The target was a type II toxin-antitoxin system HicA family toxin from Actinomycetes.

Target sequence: MTKRQKLLRNIRRQAKKTGVSYRETEGGRHTIVHLGIGRPVPIPRHNEIPERTTEAIYKETEEYLGKRWWKQ

Starting nanobody, numbered sequentially along the chain: EVQLVESGGGVVQPGGSLRLSCAASGFALSTYATYWYRQAAGIERELIASIYPTGKTNYADSVKGRFTISRDNSENTMYLQMNSLRAEDTGLYYCVKVTEVTVSPSPYNPSGHWGQGTLVTVSS

The predicted pose of the binder on its target:
């Protein structure tokens, strides 16, 4: 399990490092992360996120933030 | 010192083409995301194209299929090729290097390094 706030903080930190615009909006059951005008990345609103889901979210950000950036 | 200088704007007929240039200094385009915004008179700025450090590109629906962002890393220059221009494409075009990441729903005026803009006029 990965804490939701840690996942969001990791994405924000990488966005800052690479100059990628970061925004959050709220959907029904998800927070929606926007990386520039790229495809929205939905994040579950649970405090704890299963590792399979965490990995999937990181992979969705990979095309904007760098190949395997979260494994650096 | 970070600077961005746009050029290539002008007057063109509907259906015509223009290529805008953005000469960057003080940072490498290959390491940071950079963007094209435009602003028509009396309207908020619109983010229309992005190129990410990975080389991935994305476009606003209003320009998708007509505009192409690219970069030449050896010249440290970003381009916007604009085809099939329409009257509604008239406006001041800016290139931008964003410097601040914010948790905000508004994409209209991010903090960053902005060029002075280059004017594109599409008139019949």
């Amino acid at each position: 399990m990965t804490k939701r706030q840690k996942l969001l903080r990791n994405i924000r930190r990488q966005a800052k490092k690479t100059g990628v615009s970061y925004r959050e909006t709220e959907g029904g059951r998800h927070t929606i992360v926007h990386l520039g005008i790229g495809r929205p990345v939905p994040i579950p609103r649970h405090n704890e996120i299963p590792e399979r889901t965490t990995e999937a979210i990181y992979k969705e950000t990979e095309e904007y933030l760098g190949k395997r950036w979260w494994k650096q | 010192e970070v600077q961005l200088v746009e050029s290539g704007g002008g007057v063109v007929q509907p259906g015509g083409s223009l290529r805008l240039s953005c000469a960057a200094s003080g940072f490498a385009l290959s390491t940071y995301a950079t963007y094209w915004y435009r602003q028509a008179a009396g309207i908020e700025r619109e983010l229309i194209a992005s190129i990410y450090p990975t080389g991935k590109t994305n476009y606003a629906d209003s320009v998708k299929g007509r505009f192409t962002i690219s970069r030449d890393n050896s010249e440290n220059t970003m381009y916007l090729q604009m085809n099939s221009l329409r009257a509604e494409d008239t406006g001041l075009y800016y290139c931008v290097k964003v410097t601040e990441v914010t948790v905000s729903p508004s994409p209209y005026n991010p903090s960053g390094h902005w060029g002075q803009g280059t004017l594109v006029t599409v008139s019949s």

Every structure and effect reported here rests on computational prediction, not on measurement.

## Step 1: V101→E

With V101→E in the binder's CDR3, binding was expected to decrease relative to the starting design, which remained the running best. Valine had rested against target A15, K16 and Y22, whereas the glutamate variant could not be placed reliably on the target. A charged group may have been too costly to take out of water here, even with a target lysine nearby.

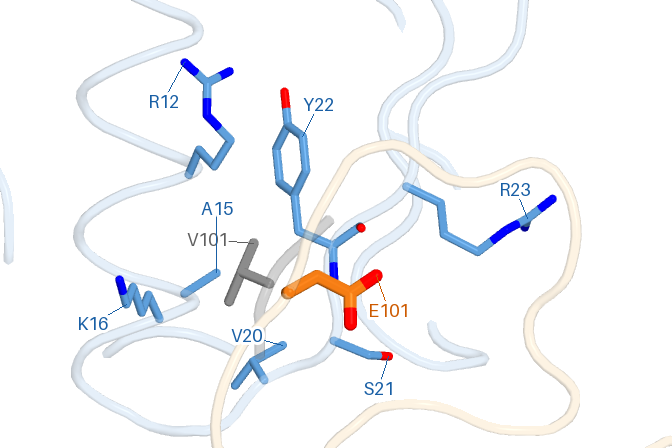
Close-up of V101→E, with the old side chain in gray, the new one in orange and target residues, including A15, K16 and Y22, in blue. Each close-up shows one of several predicted models, with close polar atoms joined by dashes; some don't hold up in repeat predictions, and the text doesn't count them.

## Step 2: V103→F

What V103→F in CDR3 did to predicted binding was essentially nothing, and valine stayed. It had packed against target E24, while phenylalanine only grazed E24 and R12. Binder Y32 and S50 gained contacts with target G19 and I37, respectively, and binder P107 lost one with target R23. The larger ring apparently found no surface to settle on.

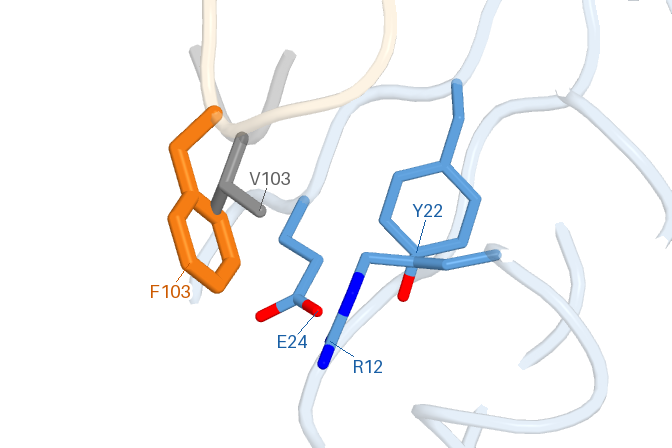
V103→F beside target R12, Y22 and E24.

## Step 3: S50→Q

In silico, the affinity of the CDR2 variant S50→Q improved over the running best, and the change was kept. Serine had scarcely reached target I37. Glutamine lay against both G36 and I37 in that target loop and hydrogen-bonded to the I37 backbone. Binder Y52 gave up its own bond to that backbone, while binder Y32 gained contact with target G19. The longer side chain probably helped by supplying packing and a hydrogen bond together.

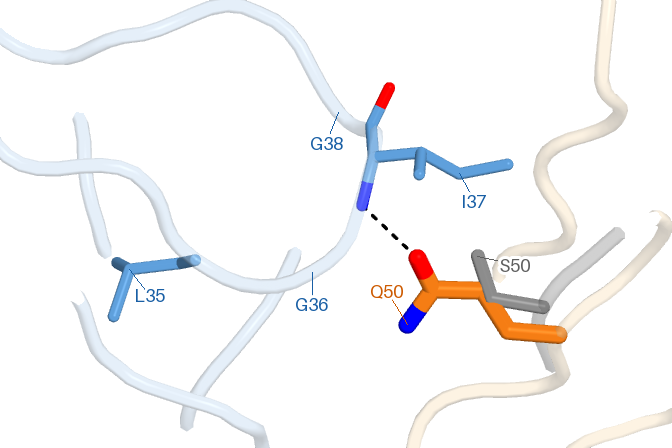
S50→Q alongside target L35, G36, I37 and G38.

## Step 4: Y35→F

Y35→F in CDR1 was predicted to render the binder far less potent at binding the target, and was dropped. Tyrosine had hydrogen-bonded to the backbone of target G19 and S21, and with phenylalanine no dependable complex emerged. Because the two side chains differ only by a hydroxyl, those bonds were likely an important anchor.

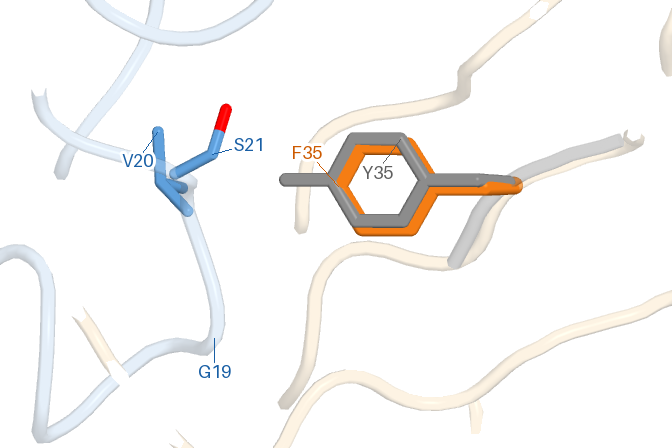
Y35→F near target G19, V20 and S21.

## Step 5: Y52→W

With Y52→W in place in CDR2, modelled binding fell sharply, so tyrosine was retained. It had done two jobs, packing against target V20, L35 and Y64 and hydrogen-bonding to the backbone of target L35 and G38. The variant's position on the target was uncertain. Tryptophan is bulkier and has no hydroxyl, so it plausibly matched neither the space nor the bonding geometry.

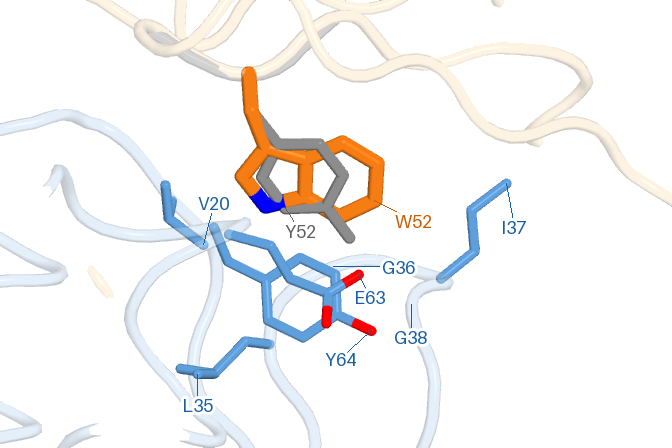
Y52→W among target V20, L35, G38 and Y64.

## Step 6: A33→T

With A33→T in CDR1, the target was predicted to be engaged far worse than by the running best, and the change was discarded. Alanine had made a backbone-to-backbone hydrogen bond with target T18 and sat against target V20. The threonine variant had no reliable binding arrangement. Where two backbones approach this closely, a branched side chain may simply lack room.

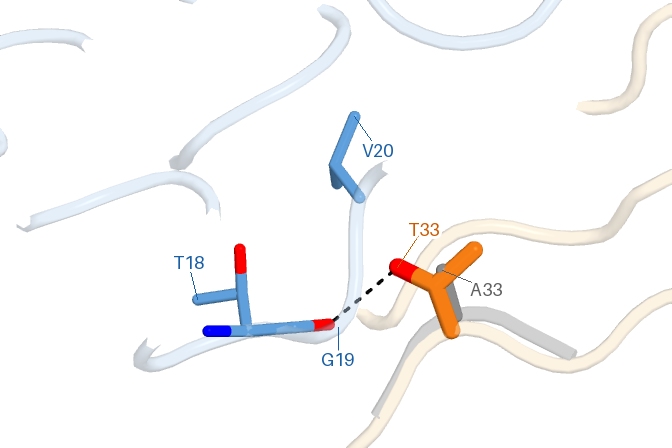
A33→T next to target T18, G19 and V20.

## Step 7: A33→L

Once A33→L was introduced, binding was expected to decrease greatly relative to the running best, which kept its alanine. Leucine might in principle have extended alanine's nonpolar contact with target V20, but the complex could not be modelled with confidence. This suggested that the difficulty with threonine had been size more than polarity.

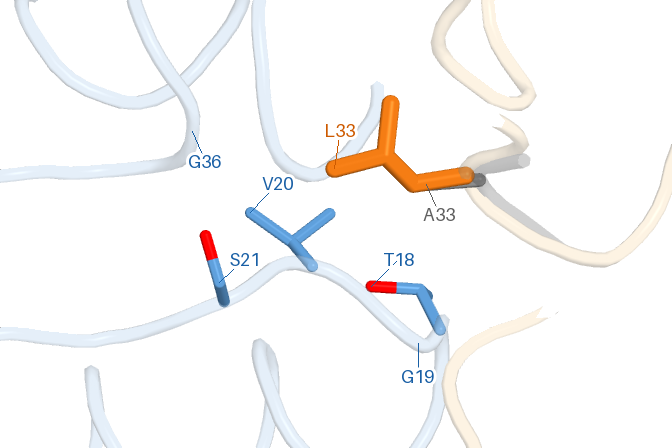
A33→L with target T18, V20, S21 and G36.

## Step 8: A33→R

What A33→R did to computed binding was reduce it severely, and it too was set aside. Alanine's close fit against target T18 and V20 again gave way to an uncertain placement. Polar, nonpolar and charged replacements had now fared alike, and their greater bulk was the simplest shared explanation.

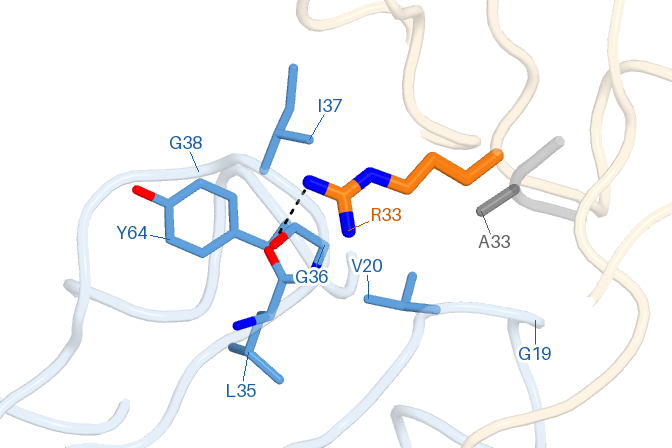
A33→R with target V20, L35, I37 and Y64.

## Step 9: Y59→F

In silico, the affinity of the CDR2 variant Y59→F was on par with the running best, so it was not adopted. Both rings only brushed target I37. Unlike the hydroxyl of binder Y35, this one had no bond to the target, which probably explains why it was dispensable.

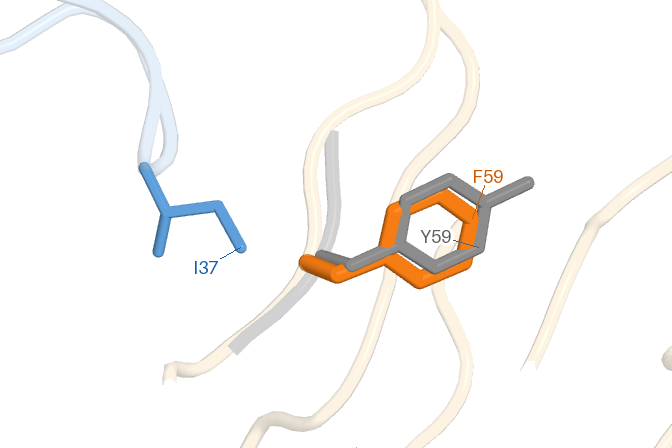
Y59→F near target I37.

## Step 10: Y59→L

Y59→L left the binder neither more nor less potent in the prediction, and tyrosine stayed. Leucine made the same glancing contact with target I37, while binder V101 lost its contact with target A15 at no evident cost. The interface did not seem to need a ring at binder position 59.

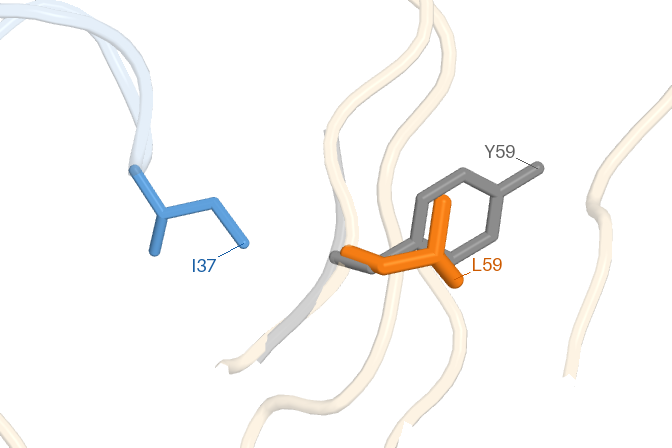
Y59→L beside target I37.

## Step 11: Q50→T

With Q50→T in place, predicted binding fell, so glutamine was retained. Threonine hardly reached target I37, losing the packing against G36 and I37 and the bond to the I37 backbone. Binder Y52 recovered its bond to that backbone, and binder Y32 lost contact with target G19. This near mirror image of step 3 supported the idea that reach mattered here, and that a short polar side chain was not enough.

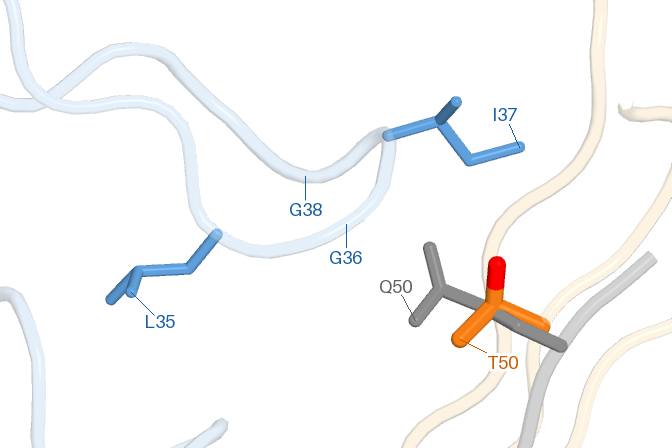
Q50→T alongside target L35, G36, I37 and G38.

## Step 12: Y32→S

With Y32→S in CDR1, the target was modelled as being engaged about as well as by the running best, and the change was not kept. Tyrosine had lain against target T18 and G19, which serine only skimmed. The ring's packing therefore seemed to contribute little: a visible contact need not be an important one.

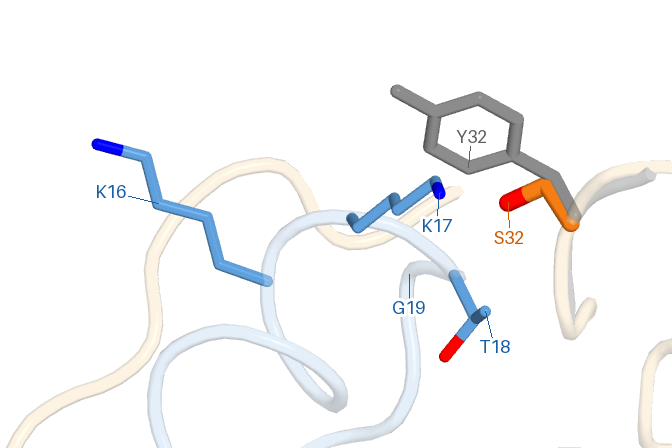
Y32→S near target K17, T18 and G19.

## Step 13: P53→I

Once P53→I was made in CDR2, binding was expected to increase greatly, and this variant, which also carried S50→Q, became the running best. Proline had touched target T18 and V20. Isoleucine packed only against T18, and binder V101 lost contact with target A15, so the contacts did not explain the gain. A better nonpolar fit or release from proline's backbone constraint was possible, but neither was demonstrated.

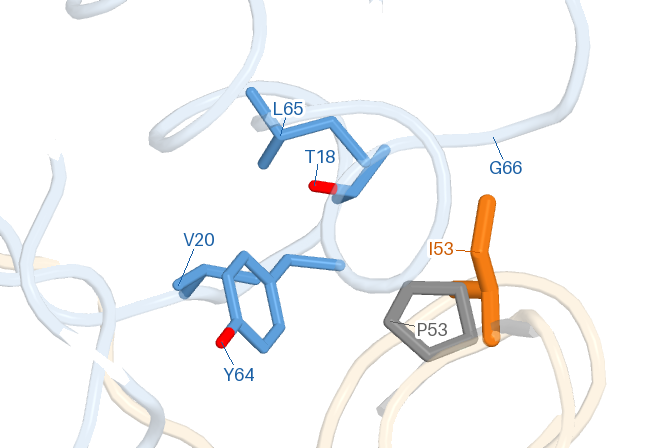
P53→I among target T18, V20, Y64 and L65.

## Step 14: V101→Q

V101→Q did essentially nothing to predicted binding relative to the running best, and valine remained. Its contacts with target K16 and Y22 were exchanged for one between glutamine and target S21. Tolerance of this neutral counterpart of glutamate pointed to charge as the trouble in step 1, although the two changes were made in different backgrounds.

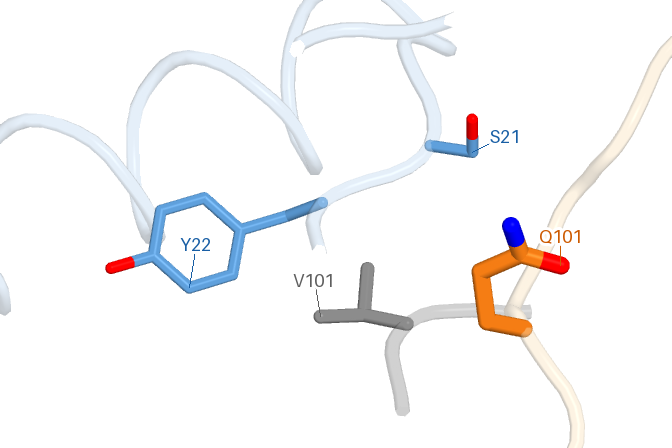
V101→Q near target S21 and Y22, with the old binder laid onto the new pose.

## Step 15: N58→D

The computed affinity of the CDR2 variant N58→D was on par with the running best, and asparagine stayed. It had packed against target I37 and G38, whereas aspartate kept only I37. The salt bridge between binder K56 and target E63 also disappeared, suggesting that neither lost contact was decisive.

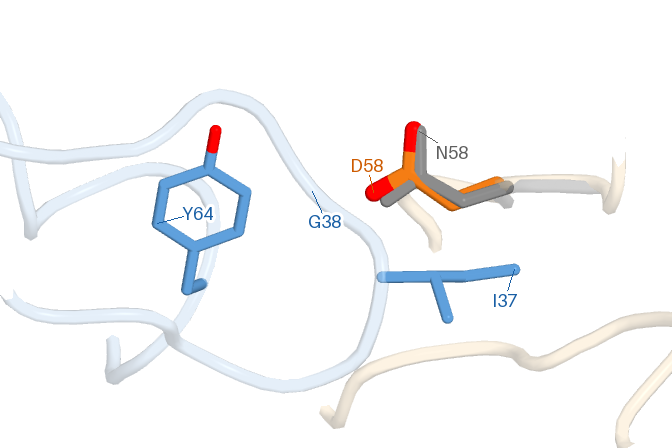
N58→D with target I37, G38 and Y64.

## Step 16: V103→N

V103→N was predicted to make the binder neither more nor less potent, and was not carried forward. Valine's packing against target E24 gave way to faint contacts with Y22, R23 and E24, while binder T54 picked up target G66. With both an aromatic and a polar replacement tolerated, binder position 103 looked peripheral.

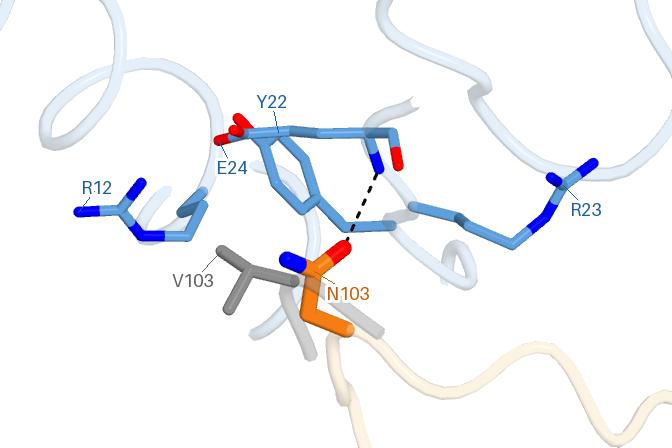
V103→N beside target Y22, R23 and E24.

## Step 17: Y32→Q

With Y32→Q in place, modelled binding rose, and the change joined the running best. Tyrosine had by then been resting against only G19 of the target. Glutamine instead hydrogen-bonded to the backbone of target K17, and binder T54 gained contact with target G66. That second contact had also appeared in step 16 without benefit, making the new bond the likelier cause. Serine had presumably been too short to form it.

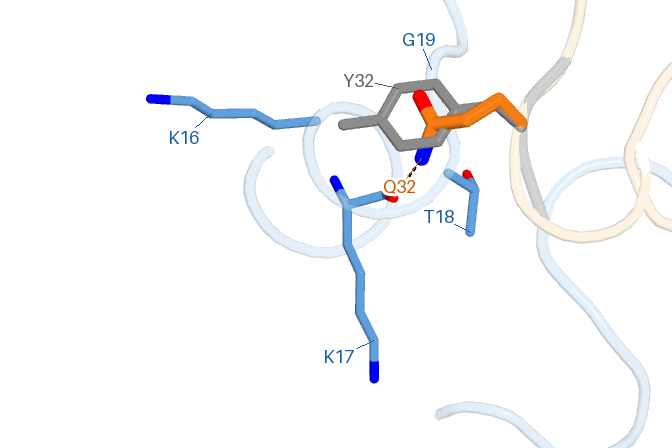
Y32→Q near target K16, K17, T18 and G19.

## Step 18: V98→L

With V98→L in CDR3, the target was predicted to be engaged better than by the running best, and leucine was kept. Both side chains packed against target S21, and binder N58 gained a contact with target G38. The longer leucine may have filled the space beside S21 more snugly, although the contacts alone did not settle the reason.

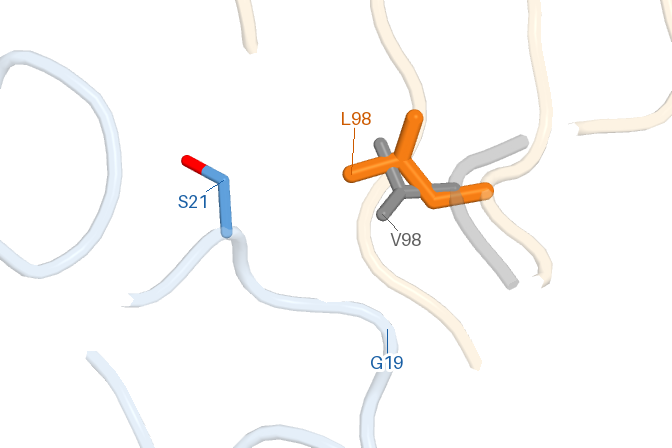
V98→L next to target G19 and S21.

## Step 19: Y59→L

When Y59→L was tried on this newer background, binding was expected to stay level with the running best, and tyrosine was again retained. Either residue made only marginal contact with target I37, and binder N58 lost its packing against target G38. That this loss had no evident cost suggested the same contact had not driven the gain in step 18.

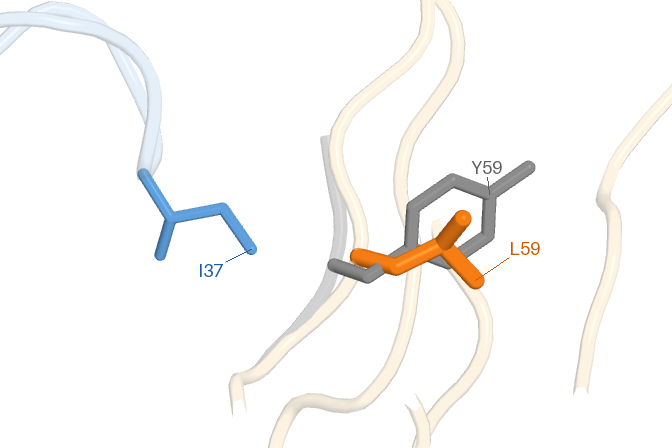
Y59→L with target I37.

## The final design and the target's preferences

The best design overall carried Y32→Q, S50→Q, P53→I and V98→L. It was predicted to bind far better than the starting nanobody, and its interface was modelled with confidence.

Final sequence: EVQLVESGGGVVQPGGSLRLSCAASGFALSTQATYWYRQAAGIERELIAQIYITGKTNYADSVKGRFTISRDNSENTMYLQMNSLRAEDTGLYYCVKLTEVTVSPSPYNPSGHWGQGTLVTVSS

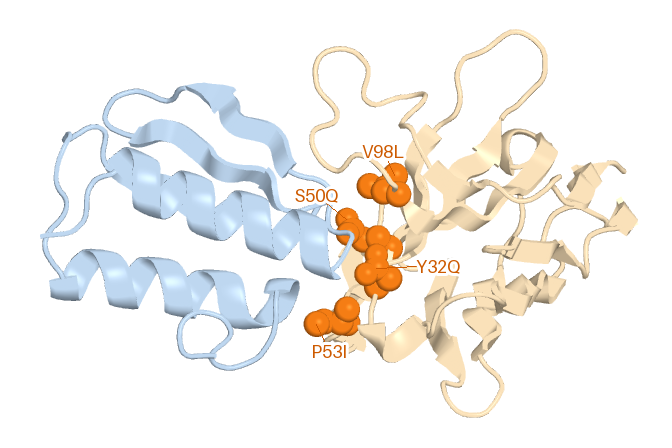
The whole final complex, with the target in pale blue, the binder in pale orange and the side chains that differ from the start as orange spheres.

The predictions favored a binder that hydrogen-bonded to the target's backbone along K17 to S21 and L35 to G38, while packing against target T18, V20, I37 and Y64. On the binder, the core appeared to be a small alanine at 33 and tyrosines at 35 and 52, whose hydroxyls could reach that backbone. Glutamine suited positions 32 and 50, probably because it combines length with a hydrogen-bonding tip. Sizeable aliphatic side chains were favored at two further sites: isoleucine at 53, against target T18, and leucine at 98, against target S21.

Binder positions 58, 59 and 103 tolerated the changes tried but gained nothing from them, and 101 accepted either valine or neutral glutamine. The predictions argued against a negative charge at 101 or a short side chain at 50, and most strongly against enlarging A33, removing the hydroxyl of Y35 or replacing Y52 with tryptophan.